Designing a minibinder against a fungal SnoaL-like protein

The target is a SnoaL-like domain-containing protein from Sordariomycetes, and the sequence used may be one domain of it.

Target sequence: MTDLTARVERLEAIEDLRRLKFDYTWHLDNKNWAAFTECFTKDFVFQGTGRTLPLSEFIATVRGSLEPLETTHDLHQHQFDFEGPDRARGIWRLRDHLVSPDRRSQFRGRAVYEETYVRTEHGWRIAASTLRYLSSEGSVGIGLGDAGAAMGLVMSGVS

Starting 85-residue minibinder: MDEEVKKIYEKLKNAKTPEELKDVKEDFKKLAKEFLNNPNVDVDEIVDLLYKELKKQKKEGKLKDPSILGDIRFFIFMFIMKLLF

Predicted starting complex, target first:
């Protein structure tokens, strides 16, 4: 394989990874759960705080919480490190905004994705992911009074 | 989740004894654990906040507003965000 060929293949892989993660957020925000699920390997794991979720549990949690919400997931500042032609790690900054159907409640966050990717016979897929919030804020509609206000303080990190 | 939250809310509206109210609190704990698909997670503090507010609203006669179901669902959502991240 020539040095030029290897360089072109690396640039194509970078672009494929960018499209993969943008497809992830696109399908998530459009609630296309079948296409969203296809972004992952079957043995995908999500590393949450103090626990690990396999793919089926991750999808169920995300769908159950986000399906009725208006969501926007904006990605930026991505970086990739390749560990051979078929494996990579990536980091992304996220800004998200989630709004309830009656628009009385909302959440905004700033977060970091850290992920691994593998190239399969069907293209690149997300094999592992973690999401860590740097800051967040939110409000719940006035129907929950002081509990809503307290939750807002907890999300902001003031609690 | 929406049907489960509605069932618990109706149970709260109809509760008349301290034991029935305690049962509603346990239902919210169970729902939060089921949503996380992890029955061993500690959800007590956040469920206590939700429960205290709803019990207060019941005592004040304010539970009739069906729009509060959306607020409860979003409260649970924000709680889950805090637990996962």
């Amino acid at each position: 394989m020539t040095d030029l060929t290897a360089r072109v293949e690396r640039l194509e892989a970078i672009e494929d990874l960018r499209r993969l993660k943008f497809d992830y957020t696109w399908h998530l925000d459009n609630k296309n759960w079948a296409a969203f699920t296809e972004c992952f390997t079957k043995d995908f794991v999500f590393q949450g705080t103090g626990r690990t979720l396999p793919l089926s549990e991750f999808i169920a949690t995300v769908r159950g919480s986000l399906e009725p919400l208006e969501t926007t997931h904006d990605l930026h500042q991505h970086q990739f490190d390749f560990e051979g032609p078929d494996r990579a790690r990536g980091i992304w900054r996220l800004r998200d905004h989630l709004v309830s159907p009656d628009r009385r409640s909302q959440f905004r966050g700033r977060a970091v994705y850290e992920e691994t990717y593998v190239r399969t016979e069907h293209g690149w897929r997300i094999a592992a992911s973690t999401l860590r919030y740097l800051s967040s804020e939110g409000s719940v509609g006035i129907g929950l009074g002081d509990a809503g206000a307290a939750m807002g303080l907890v999300m902001s990190g003031v609690s | 989740m929406d049907e489960e939250v509605k069932k618990i809310y109706e149970k709260l509206k109809n509760a008349k004894t301290p034991e029935e109210l305690k049962d509603v609190k346990e239902d919210f704990k169970k729902l939060a654990k089921e949503f996380l698909n992890n029955p061993n997670v500690d959800v007590d503090e956040i469920v206590d906040l939700l429960y205290k507010e709803l019990k207060k609203q019941k005592k004040e006669g304010k539970l009739k507003d069906p729009s509060i179901l959306g607020d409860i669902r979003f409260f649970i959502f924000m709680f889950i965000m805090k637990l996962l991240f």

The site spans target helix residues around S65 and M151, strand residues including L98, F107 and Y133, and loops around D102 and G141. The binder meets it mainly through its third and fourth helices. All structures and outcomes here come from computation, with nothing measured by experiment. Each design modifies the best so far, the incumbent, and is compared with it. Substituted positions are always the binder's, and the partners they touch are the target's.

The first design combines E53F and S67Q. E53 rests against target L144 and A147, while S67 hydrogen-bonds to R104. The predicted consequence for complex formation is a loss, so the starting binder stays. No reliable pose emerges. Either larger side chain might fit poorly, but their effects cannot be separated.

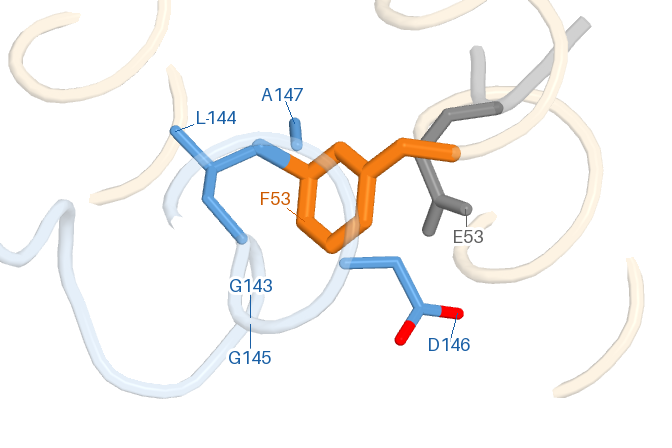
E53F near target L144, D146 and A147, with the old side chain gray, the new one orange and target residues blue. In every panel, a dashed line is a polar contact in that particular model; the text counts only contacts that most of the models share.

Next come N37G and I46E. Loop residue N37 grazes target E57, and I46 lies against M151. This pair is predicted to bind more tightly and becomes the incumbent. G37 brushes R51, E46 has no consistent partner, and binder I68 and D71 pick up target I142. Glycine may let the loop settle differently, though neither substitution is tested alone.

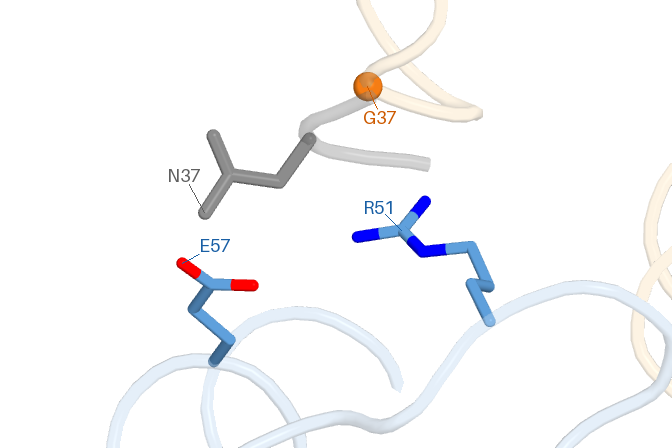
N37G with target R51 and E57.

M78I and K82H change two fourth-helix residues that both lean on target M151. They render the binder far less potent in the prediction, and both are dropped. With no dependable pose to inspect, one guess is that shortening both flexible side chains leaves this patch poorly covered.

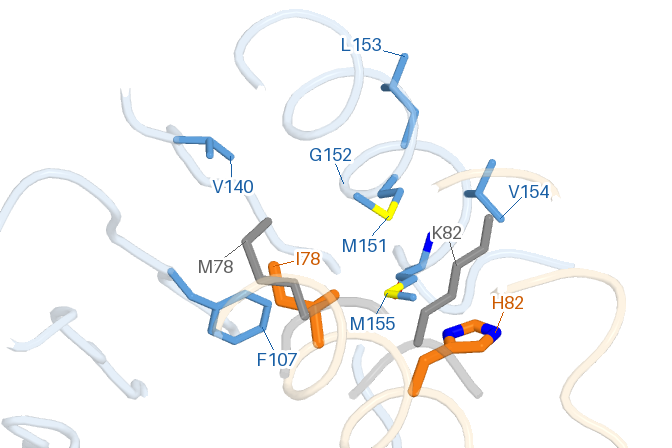
M78I and K82H with target F107, V140 and M151 through M155.

R73H is paired with M81I. R73 hydrogen-bonds to the target backbone at G64 and S65 and touches P68, while M81 sits against F107 and Y133. The computed consequence is greatly weakened binding, and the incumbent stands. The complex cannot be modelled reliably. Histidine probably lacks the reach for arginine's backbone bonds, and branched isoleucine may fit less well than methionine.

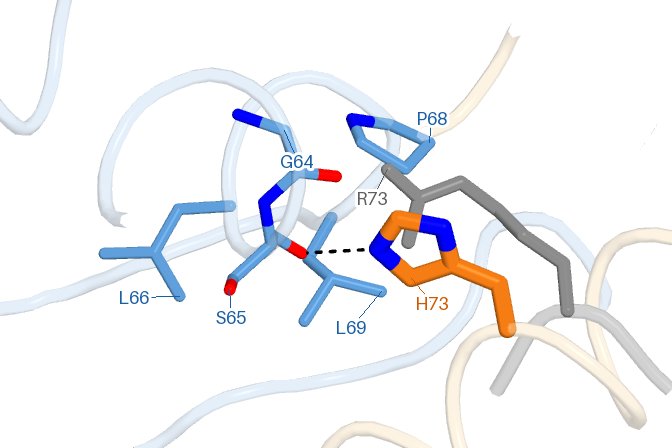
R73H with target G64, S65, L66, P68 and L69.

F74R replaces a ring nestled among target L69, S100, S105, Q106 and F107. Predicted binding is greatly diminished, so F74 stays. No convincing pose is found, plausibly because this pocket suits a phenyl ring and offers little compensation for burying a charge.

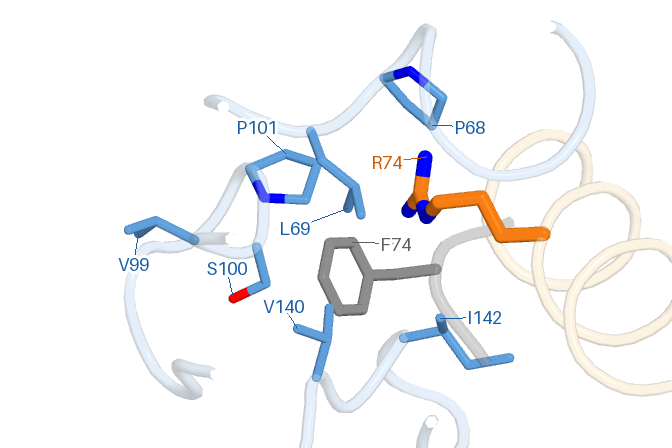
F74R with target L69, V99, S100 and V140.

Q57S comes with D71T. Q57 only skims target I142. D71, although near the like-charged D102, forms a salt bridge with R104, lies against G141 and I142, and hydrogen-bonds to the I142 backbone. The modelled result is a large loss, without a trustworthy pose, and the pair is discarded. Removing the carboxylate is the likelier cause, since threonine cannot form the salt bridge.

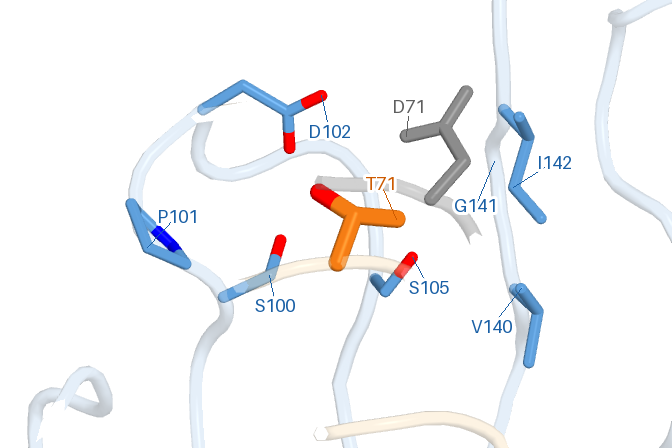
D71T with target D102, S105, G141 and I142.

I76L and F79I alter residues with little direct involvement: I76 has no regular partner, and F79 grazes target M151. The design is expected to bind more tightly and takes over. L76 and I79 touch about as little as their predecessors, while binder N38 gains target R51 and binder Q57 regains a hydrogen bond to the G143 backbone. The local contacts do not explain the gain.

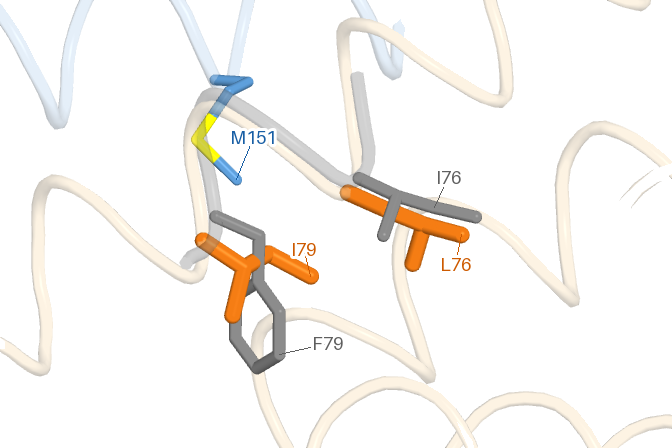
F79I and I76L with target M151.

In F35L with L36R, the old F35 lies against target G64 and hydrogen-bonds through its backbone to T61, while L36 brushes R51. The pair renders the binder less potent by prediction and is set aside. L35 holds no lasting contact, and binder F85 loses a backbone hydrogen bond to T49. The smaller side chain may cost packing, and R36 puts a positive charge near target R51.

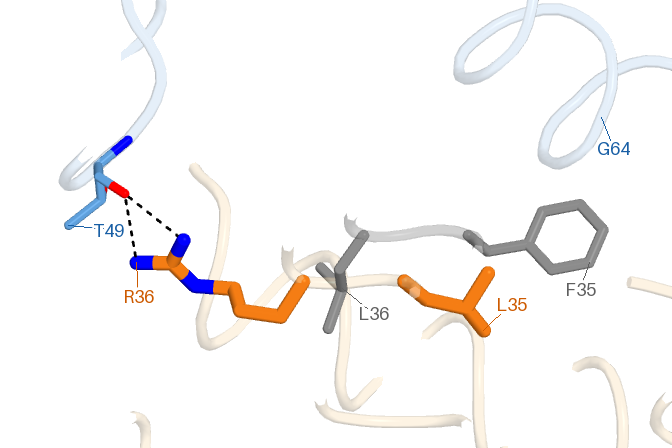
F35L and L36R with target T49 and G64.

G70N adds a side chain where glycine just reaches target D102. The predicted consequence is weakened binding, so the incumbent is unchanged. N70 also only grazes D102. Binder F77 and K82 gain contacts with F107 and M155, which leaves the loss unexplained.

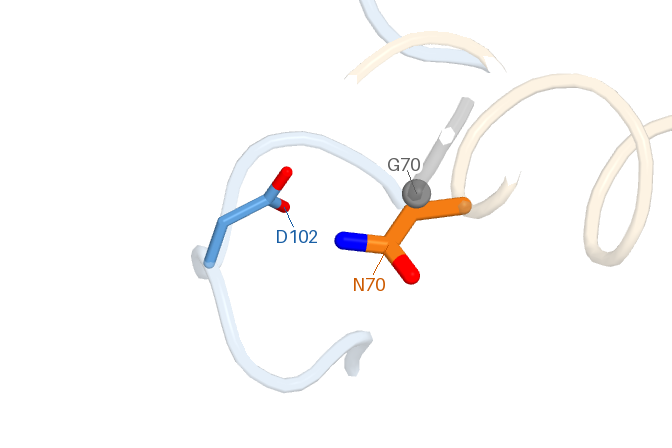
G70N with target D102.

G70N is then combined with F77V. G70 again barely reaches target D102, and F77 lies across S65, L66, L69 and L98. Predicted binding is enhanced, and both substitutions are kept. V77 retains only S65, but N70 now hydrogen-bonds to D102, and binder F74 and F75 gain L98 and V140. Since G70N alone loses, F77V makes the difference in this pairing, perhaps by letting the helix seat better.

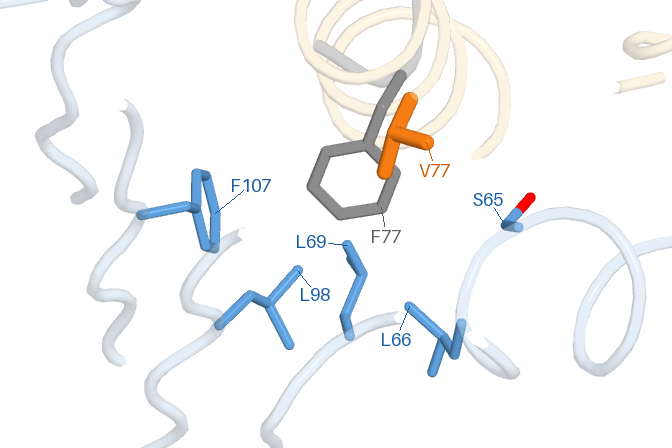
F77V with target S65, L66, L69, L98 and F107.

M78I returns alongside L83F. M78 now touches target G138 and L153, and L83 skims T49. The computed effect is a gain, making this the incumbent. I78 sits against F107 and M151, F83 still only skims T49, and binder L84 gains target F46. Isoleucine may suit this hydrophobic patch, so the earlier loss could reflect K82H or the different background.

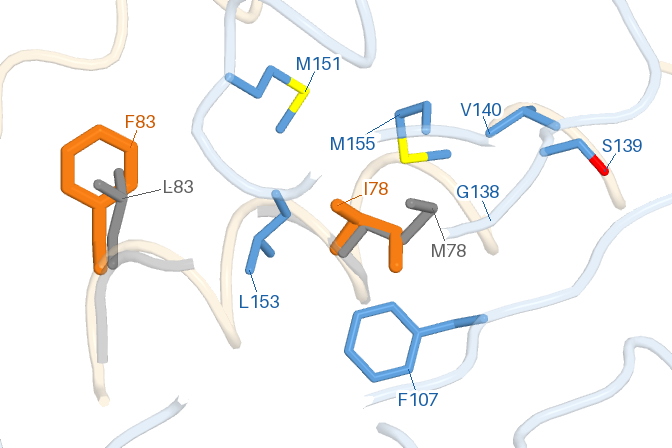
M78I and L83F with target F107, G138, M151 and L153.

F75L shrinks a side chain resting on target V140 and L144. It is predicted to bind more loosely and is not kept. L75 keeps both partners and adds I142, so the contacts alone do not explain the loss. A broad ring may simply fill this surface better.

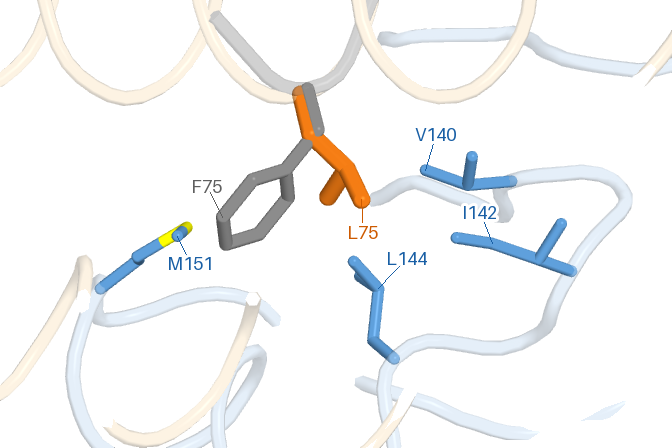
F75L with target V140, I142, L144 and M151.

F74W is tried with K82L. F74 occupies its pocket, now including target L98, and K82 lies against L153. The pair renders the binder far less potent in the model and is dropped. W74 keeps the pocket contacts, adding V140 and a hydrogen bond to the S139 backbone, while L82 only brushes M151 and V154. Binder E53 also ends up near the like-charged target D146. The larger ring may shift the helix, or lysine's reach may be missed.

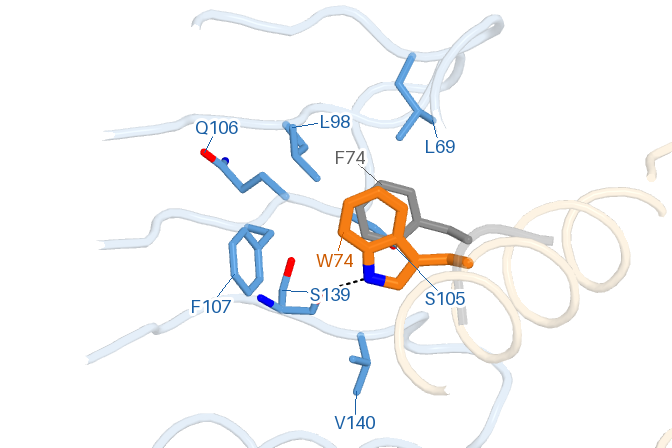
F74W with target L69, L98, F107, S139 and V140.

D71L and V77T replace the aspartate that ties target R104 to the I142 backbone and the valine touching S65. The expected consequence is greatly weakened binding, so neither is adopted. No credible pose results. Leucine cannot make the aspartate's polar bonds, and threonine adds a hydroxyl where a nonpolar group sat.

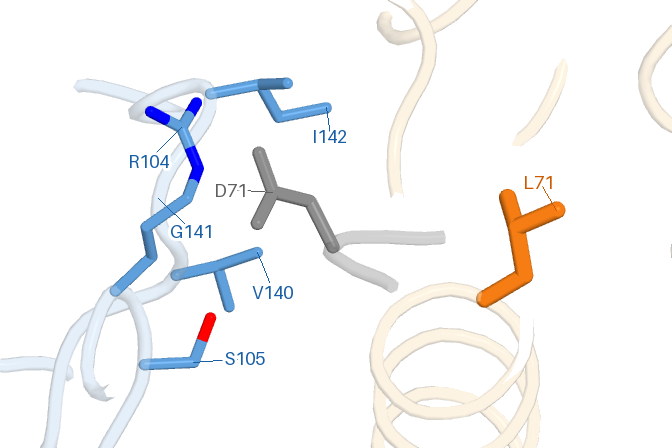
D71L, laid onto the earlier design's pose, with target R104, G141 and I142.

G37N restores the original asparagine and comes with K82N. G37 grazes target R51, and K82 rests on L153. Predicted binding is diminished, and the incumbent remains. N37 hydrogen-bonds to E57 and, through its backbone, to R51, but N82 hardly reaches M151 and L153. Lost packing from the lysine may outweigh the new bonds.

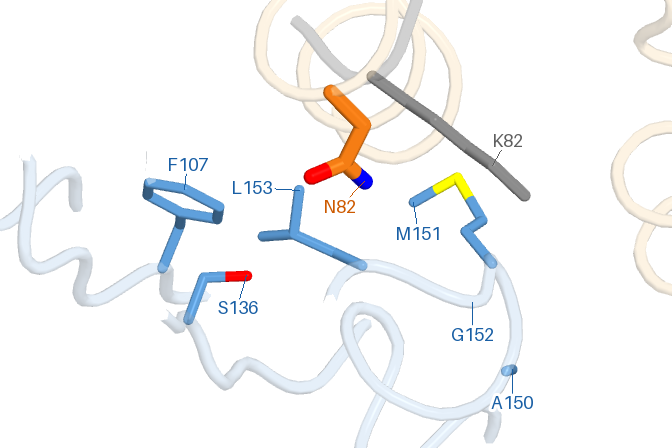
K82N with target S136, M151 and L153.

L50F enlarges a third-helix residue in faint contact with target I142 and L144. The predicted result is a gain, and it is carried forward. F50 lies against V140, I142 and L144, while binder E46 and L49 gain A150 and D146. The ring probably fills space along this hydrophobic loop that leucine leaves open.

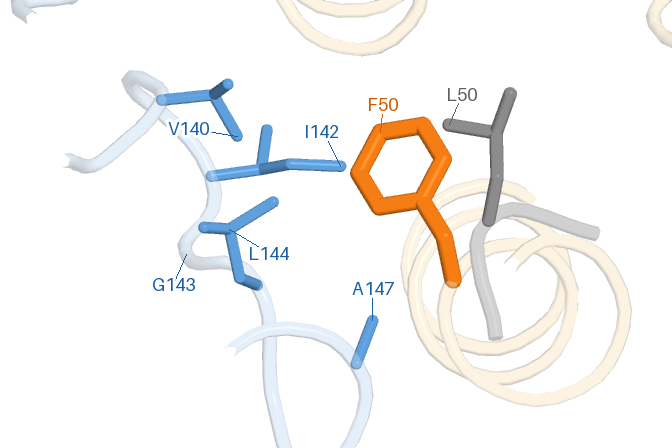
L50F with target V140, I142 and L144.

D71Y and R73F put rings at two charged positions. D71 pairs with target R104 and the G141 and I142 backbone, and R73 bonds to the G64 and S65 backbone. The design is predicted to bind far more loosely and is rejected. It has no reliable pose, likely because the rings cannot reproduce those polar bonds.

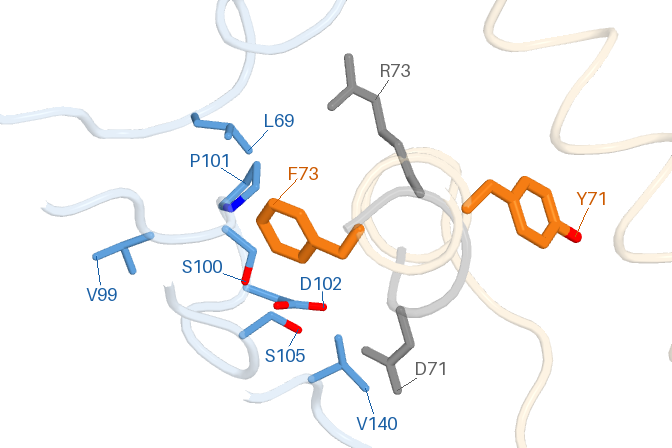
D71Y and R73F, laid onto the earlier design's pose, with target L69, S100, D102 and V140.

L36R is combined with F75L. L36 now hydrogen-bonds through its backbone to target R51, and F75 rests on M151. Together they render the binder far less potent by prediction, and neither is kept. R36 has no consistent partner, L75 only skims V140, L144 and M151, and binder D71 loses its bond to G141. Charge repulsion from R51 and poorer hydrophobic filling may both contribute.

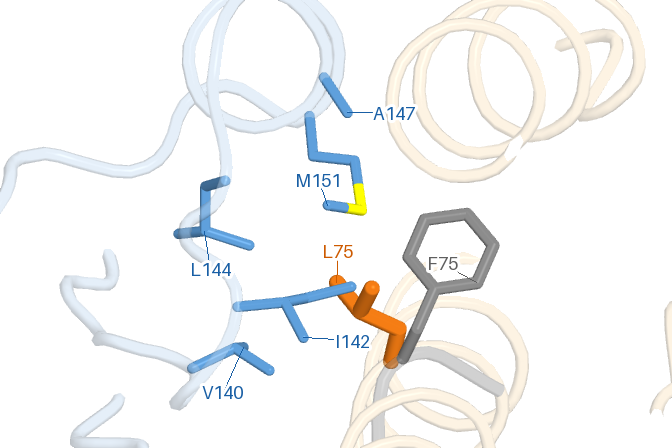
F75L with target V140, L144 and M151.

The best design overall is the one that introduces L50F, also carrying N37G, I46E, G70N, I76L, F77V, M78I, F79I and L83F. It has a confidently modelled interface and is predicted to bind far better than the start.

Final sequence: MDEEVKKIYEKLKNAKTPEELKDVKEDFKKLAKEFLGNPNVDVDEEVDLFYKELKKQKKEGKLKDPSILNDIRFFLVIIIMKFLF

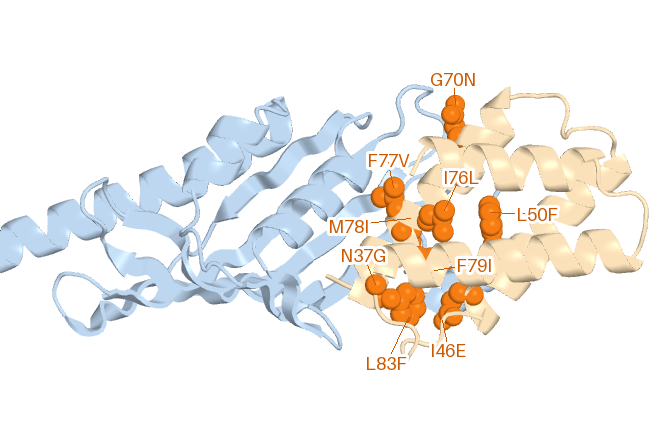
The final complex, target pale blue and binder pale orange, with side chains that differ from the start as orange spheres.

For this target, the predictions favor a fourth helix combining polar anchors with well-fitted hydrophobic residues. Binder D71 pairs with target R104 and the G141 and I142 backbone, and binder R73 reaches the G64 and S65 backbone. Every design replacing either does much worse, though always with a second substitution. Binder F74 fills the pocket around target L69, L98 and F107, with binder I78 and M81 also against F107 and binder F85 against target F46 and F58.

The predictions also favor phenylalanine at binder 50, against target V140, I142 and L144, and at binder 75, against M151. Small valine at binder 77 works together with N70, which bonds to target D102. Lysine at binder 82, reaching target S136 and L153, is worth keeping, as all its replacements appear in losing designs. The changes to avoid are a charge at binder 74, leucine at 75, loss of the charged anchors at 71 and 73, and probably arginine at 36 beside target R51.